# Swapping side chains on a minibinder for a Trueperella thiamine-binding protein

The target, a thiamine-binding protein from Trueperella: MLLAFSIAPQTSDQPDGSVSEAVAAAVKIVNESGLPNETTSMFTTLEGEWDEVMAVVKACVEELEKRTPRISLVMKADIRPGYTGQITAKVERVNKLLEQ

The starting minibinder, 70 residues long: SSEYYKEVLELAKDPKTKKALYNYFGGSEKKVKEFISTFEKYVKFVGDDPDLEFYVDMFVAIVFDAIANQ

The predicted pose of the binder on its target:
């Protein structure tokens, strides 16, 4: 499955109202997961089996729970049994369309 | 479909919504500008392509989540 998600703490644990440290901690969890991933400034995309992908998302939620009492999570999944390499294929297809 | 995405894009450009996105992105004007410009690019080319719709729907979801959290 391919999953796009955005995770946002609803309050900052920083005096200046910044959430950048919390977001950086979540990105680190994704990067260390070993799953195919791509992170933009807007959201993160993961690819893997259901349990693998959802374990990573859960770890990101648990990390932010240490920092804020309220988290907003937005997710979209593309579930295509038997398909892999969709981060690369989907990104290349999208880039070709946007160049036209 | 493309009229809906265009309407949500125009909503994202509204000053009140841009403030909501600013808060959503942890106080980053740079991320708000990047979000809106990338969203506009995707809306321009979305048509009936499921790969583009996957990302456009993600942009739509973030806009409404940011507003709902004000």
């Amino acid at each position: 499955m391919l999953l796009a998600f955005s995770i946002a703490p609803q309050t900052s644990d920083q005096p200046d109202g910044s959430v950048s440290e919390a977001v950086a901690a979540a990105v680190k969890i994704v990067n260390e997961s070993g799953l195919p991933n791509e992170t933009t400034s807007m959201f993160t995309t993961l690819e893997g089996e259901w349990d693998e992908v959802m374990a990573v998302v859960k770890a990101c939620v648990e990390e932010l729970e240490k920092r804020t009492p309220r988290i907003s999570l937005v997710m979209k999944a593309d579930i295509r049994p038997g398909y892999t390499g969709q981060i690369t294929a989907k990104v290349e297809r999208v880039n070709k369309l946007l160049e036209q | 479909s493309s009229e809906y995405y265009k309407e949500v894009l125009e909503l994202a450009k509204d000053p009140k919504t841009k403030k909501a996105l600013y808060n959503y992105f942890g106080g980053s004007e740079k991320k708000v500008k990047e979000f809106i410009s990338t969203f506009e690019k995707y809306v321009k080319f979305v048509g009936d392509d499921p790969d583009l719709e996957f990302y456009v729907d993600m942009f739509v979801a973030i806009v409404f989540d940011a507003i709902a959290n004000q």

The site spans target strands bearing A4, F43, V74 and K76, loops bearing Q10 and M42, and a helix bearing K90, R93, V94 and L98. Every structure and binding outcome here comes from computation, not experiment.

Each mutant is built on, and compared with, the current lead, the best design so far. Residues belong to the binder unless marked as the target's.

## 1. G26Q + M58L

The predicted change in binding for G26Q + M58L is an increase. G26, in a loop, only grazes the target, whereas glutamine hydrogen-bonds to the backbone of target P9, Q10 and S12. On helix 4, L58 keeps methionine's contacts with target A4, F43 and V74, and trades target F5 and S6 for M75 and K76. Either swap could be responsible, and both enter the current lead.

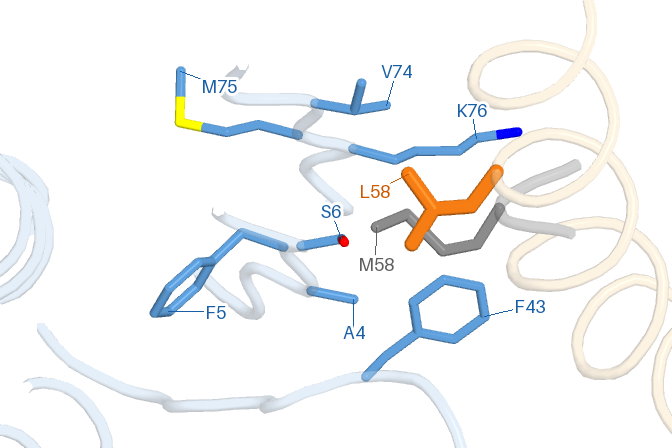
M58L among target A4, S6, F43, V74 and K76, with the old side chain gray, the new one orange and target residues blue. In every panel, a dashed line is a polar contact in that particular model; only those that persist from model to model count as bonds in the text.

## 2. F54N

In silico, F54N should sharply lower affinity. The ring of F54, on helix 4, lies against target A4, K76, A77, D78 and K90. With asparagine, no reliable bound structure emerges, probably because a small polar amide cannot cover that surface. F54 stays.

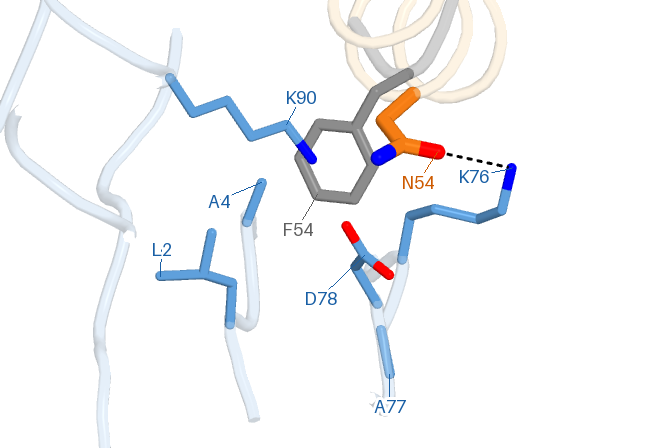
F54N beside target A4, K76, A77, D78 and K90.

## 3. D51G + F59V

Given D51G + F59V, the binder is expected to bind less well. Glycine gives up D51's salt bridges to target K90 and R93 and may loosen helix 4. Valine still meets target F43 but, unlike F59, misses target M42. Either loss could matter, and neither swap is kept.

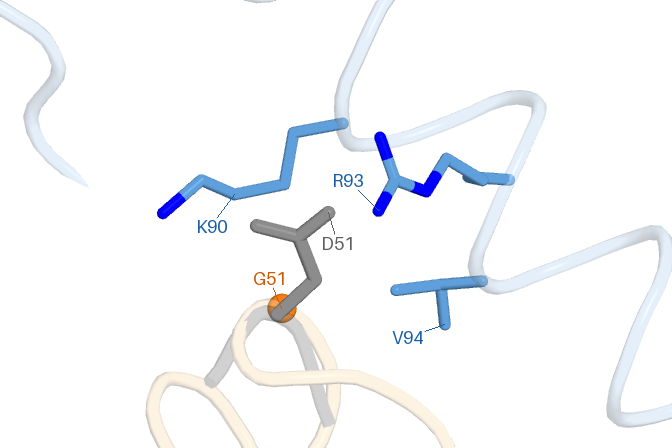
D51G near target K90, R93 and V94.

## 4. Y42V + Y55H + F59V

The modelled interaction between the target and the Y42V + Y55H + F59V mutant suffers badly. In the current lead, these aromatic rings together cover target M42, F43, V94 and L98. Shrinking them all plausibly removes too much hydrophobic surface, but there is no dependable complex to inspect. The swaps are dropped.

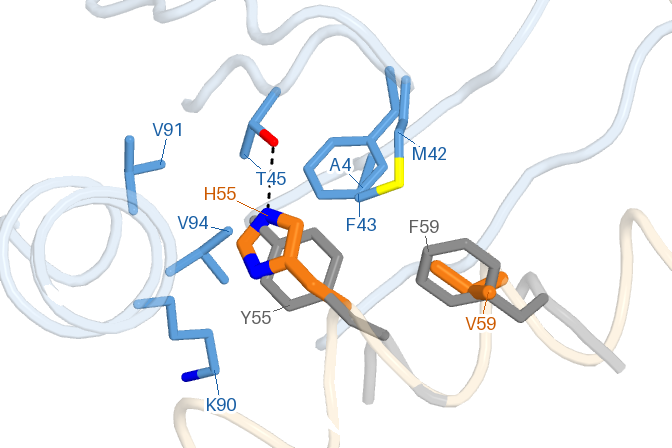
Y55H + F59V with target M42, F43, T45 and V94.

## 5. F45K

In the F45K mutant, the predicted interaction is strengthened. Both side chains, on helix 3, merely brush target L97, L98 and Q100, so the contacts do not explain the gain. Lysine may simply suit a partly exposed position better. K45 joins the current lead.

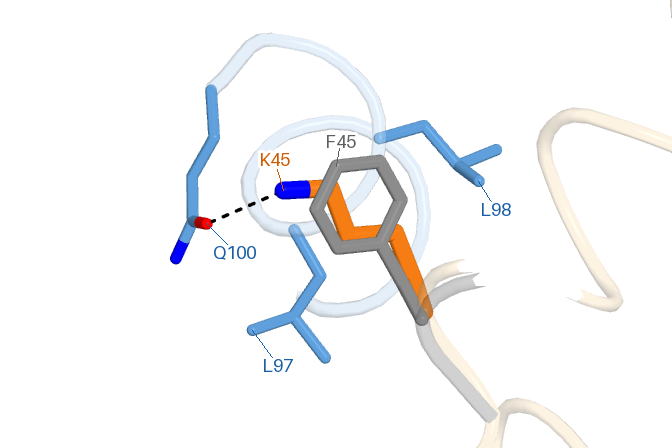
F45K near target L97, L98 and Q100.

## 6. F54A + L58V

The computed change in binding for F54A + L58V is a large decrease. F54 and L58 sit a helical turn apart, both touching target A4 and K76. The shorter replacements yield no trustworthy complex, perhaps because they leave a hollow over the strands. The current lead stands.

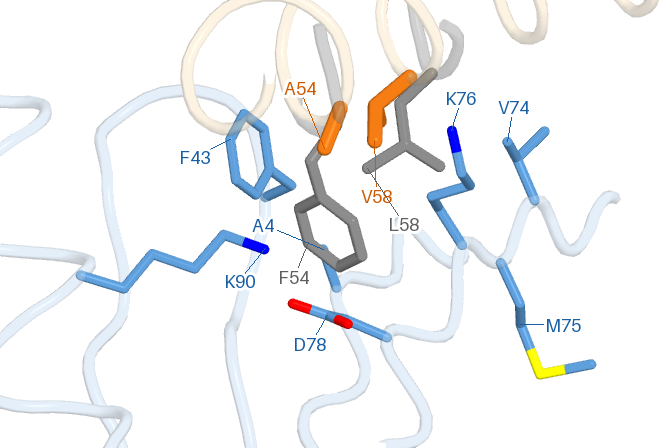
F54A + L58V with target A4, F43, V74, K76 and D78.

## 7. D51N + Y55H + N69S

In silico, D51N + Y55H + N69S should greatly reduce affinity. The swaps remove the charge that pairs with target K90 and R93, the hydroxyl that bonds to target T45, and the amide that bonds to target R70. The mutant cannot be placed reliably, and the effects cannot be separated. None is kept.

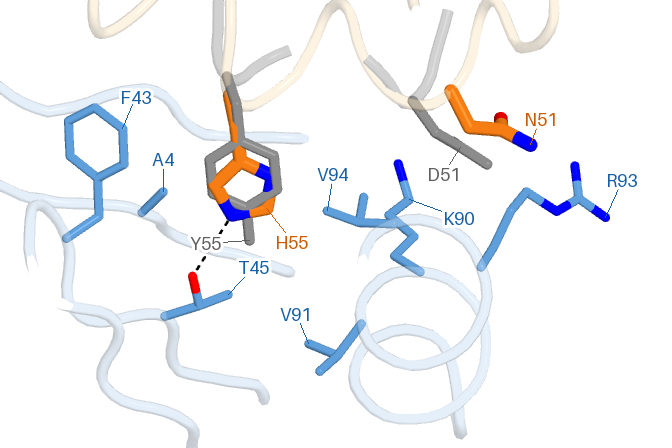
D51N + Y55H with target F43, T45, K90 and R93.

## 8. Y55I

Given Y55I, the binder is predicted to bind far more weakly. From helix 4, tyrosine contacts target A4, F43 and V94 and hydrogen-bonds to target T45, while isoleucine retains only target F43. This single swap suggests that hydrophobicity is not enough without tyrosine's reach, ring or hydroxyl. Y55 stays.

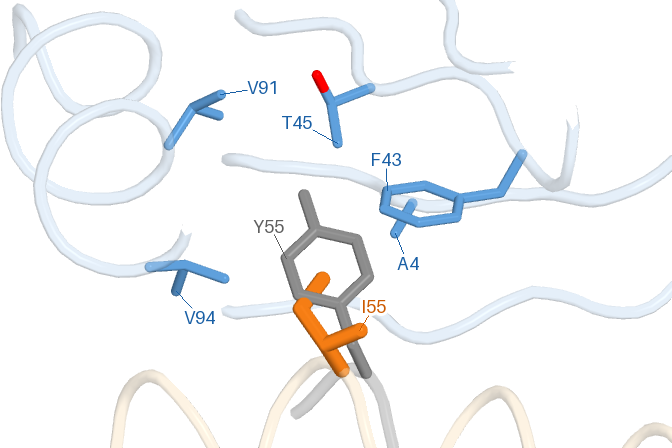
Y55I among target A4, F43, T45 and V94.

## 9. Q26M + D51A + I62A

The computed interaction between the target and the Q26M + D51A + I62A mutant suffers heavily. The original residues supply hydrogen bonds to target P9 and T11, salt bridges to target K90 and R93, and nonpolar contact with target F43 and V74, respectively. The replacements seem ill suited to these jobs, and no credible complex appears. All are discarded.

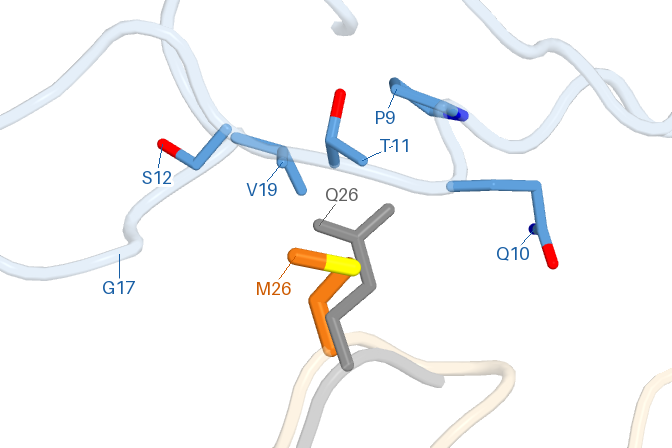
Q26M beside target P9, Q10, T11 and V19.

## 10. K41L

In the K41L mutant, the predicted interaction is essentially preserved. On helix 3, leucine settles against target L98, which lysine hardly reaches. This extra contact at the rim apparently adds little, and the current lead is unchanged.

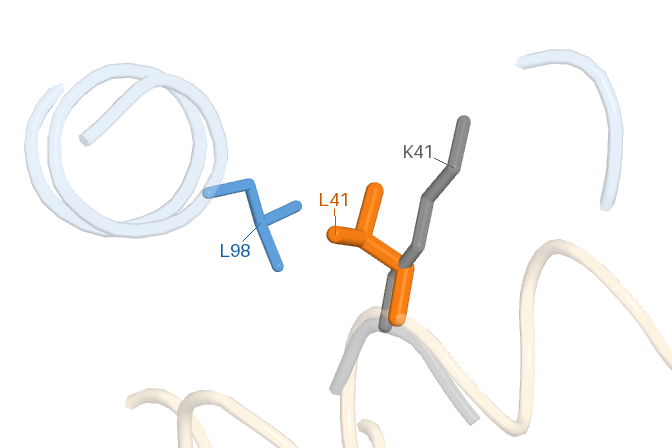
K41L next to target L98.

## 11. Q26G + L58M + D65E

The predicted change in binding for Q26G + L58M + D65E is a decrease. Glycine loses the hydrogen bonds to target P9 and T11, and methionine shifts back toward target F5 and S6. E65 keeps aspartate's bond to target S72. Undoing mutant 1 is the likely cause, though D65E is not isolated. None is adopted.

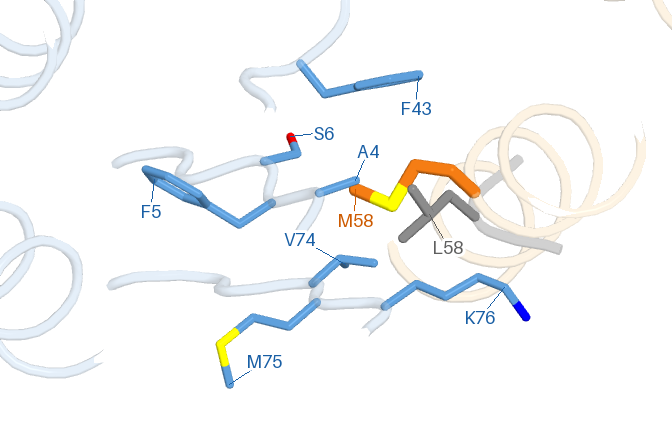
L58M among target A4, F5, S6, F43 and V74.

## 12. Y24F + K33E + E34K

In silico, Y24F + K33E + E34K should lower affinity. F24, on helix 2, still rests on target A8, Q10 and S72, but the hydrogen bonds to target Q10 and S72 disappear. On helix 3, position 34 loses touch with target S41, and position 33 has no stable contact either way. The lost bonds are a plausible cause, and the current lead stands.

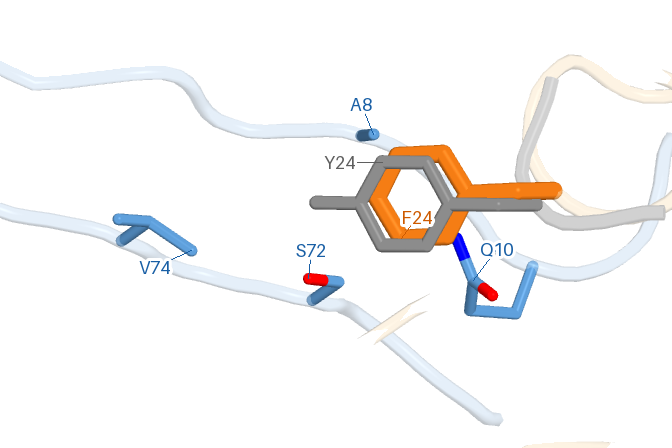
Y24F with target A8, Q10, S72 and V74.

## 13. F25W + K41L + A61D

Given F25W + K41L + A61D, the binder is expected to bind better. W25 skims target A8, where F25 has no lasting contact. L41 and D61 turn glancing approaches into firmer contact with target L98 and V74, respectively. Since K41L alone is neutral, the gain probably involves the other swaps or the combination. All are carried forward.

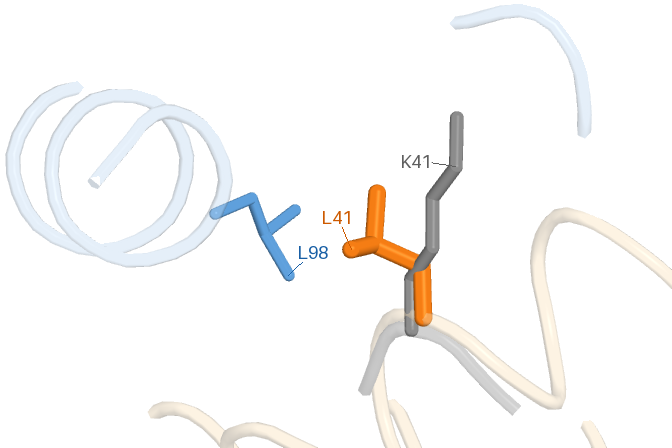
K41L beside target L98.

## 14. D61E

The modelled interaction between the target and the D61E mutant is largely unaffected. Both acids lean from helix 4 onto target V74, so the extra methylene appears to offer nothing new. D61 stays.

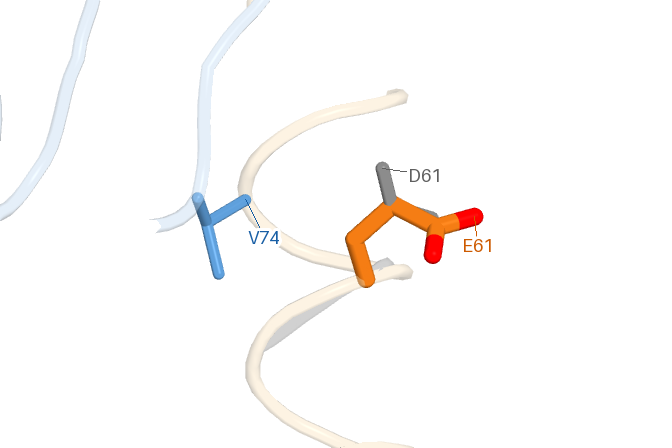
D61E next to target V74.

## 15. K31Y + V56L

In the K31Y + V56L mutant, the computed interaction is strengthened. K31, on helix 3, touches target M42 and bonds to the backbone of target S41. Tyrosine instead lies against target V19, S20 and V23, a mostly nonpolar helical patch that suits a ring. Position 56 makes no lasting contact before or after, so Y31 is the likelier contributor, though L56 could act within the binder. Both join the current lead.

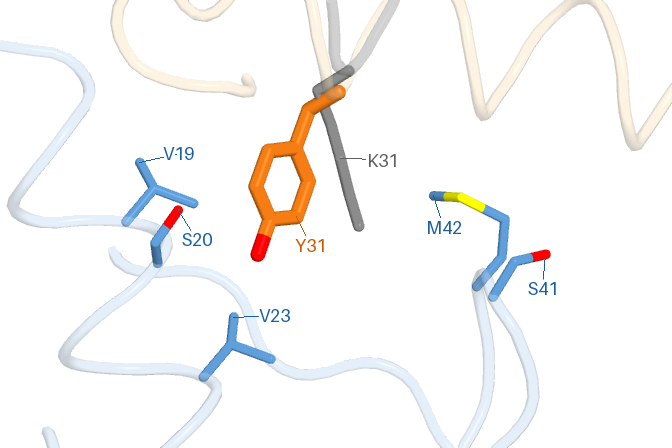
K31Y with target V19, S20, V23, S41 and M42.

## 16. D65L

The predicted change in binding for D65L is negligible. On helix 4, leucine forfeits the hydrogen bond to target S72 and only grazes target S72 and V74. That bond seems dispensable, but the current lead keeps D65.

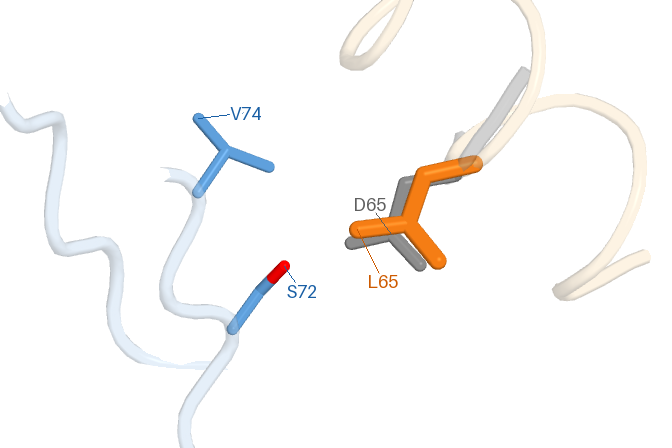
D65L near target S72 and V74.

## 17. E34K + P50E

In silico, E34K + P50E should leave affinity about the same. K34 keeps glutamate's contacts with target S41 and M42 and adds a bond to the backbone of target S41. Position 50 stays off the interface. The tolerated charge reversal hints that E34K is not the main problem in mutant 12. Neither swap is kept.

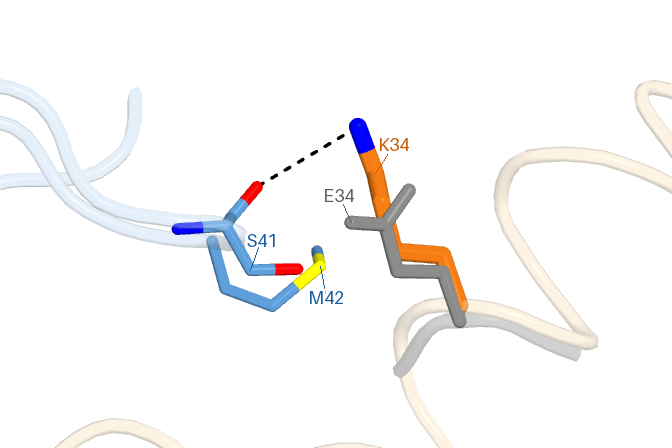
E34K beside target S41 and M42.

## 18. Y31H + D51G

Given Y31H + D51G, the binder is predicted to bind much less well. The smaller histidine retains target V19 but loses target S20 and V23, while glycine again removes the salt bridges to target K90 and R93. Both losses may contribute, and both swaps are dropped.

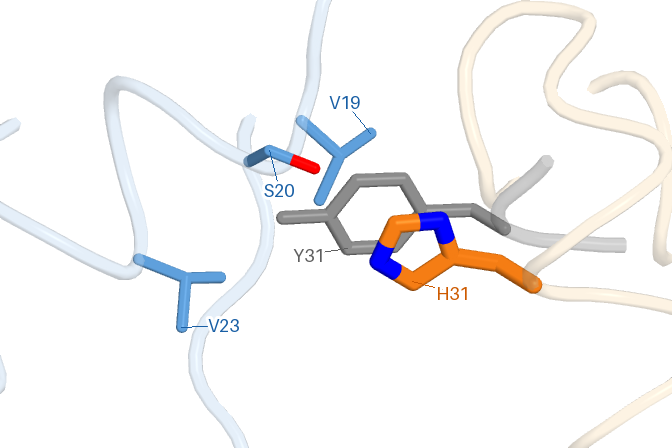
Y31H with target V19, S20 and V23.

## What the target wants

The best design is mutant 15, predicted to bind far better than the start, with a confidently modelled interface. It carries F25W + G26Q + K31Y + K41L + F45K + V56L + M58L + A61D.

Its sequence: SSEYYKEVLELAKDPKTKKALYNYWQGSEKYVKEFISTFELYVKKVGDDPDLEFYLDLFVDIVFDAIANQ

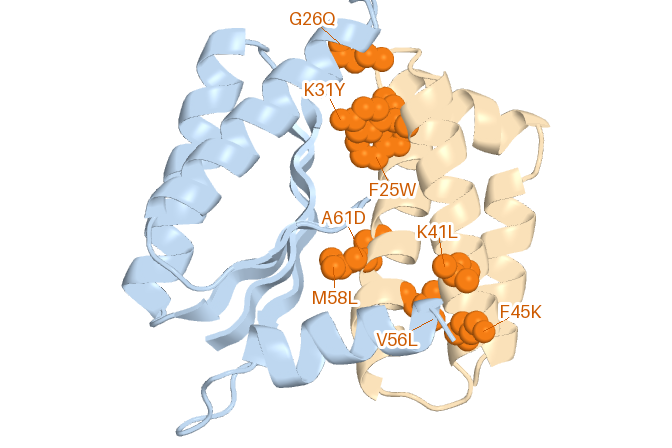
The whole final complex, with the target pale blue, the binder pale orange and side chains that differ from the start as orange spheres.

The predictions favor large hydrophobic side chains on helix 4, facing the target's strands. Single swaps give the clearest support to F54, over target A4 and K76 to D78, and to Y55, which pairs a ring with a hydrogen bond to target T45. L58, F59 and I62 complete the patch around target F43.

Around this core, combined swaps suggest a preference for an acid at 51 facing target K90 and R93, hydrogen-bonding side chains at 24 and 26, and tyrosine at 31 against target V19 and V23. Lysine is favored over phenylalanine at 45, while positions 34, 41, 61 and 65 show some freedom.

The predictions argue against shrinking the core side chains or replacing their aromatic rings with smaller polar groups. Removing the charge at 51 also looks risky: every mutant that does so is predicted to bind more weakly, though each carries other swaps too.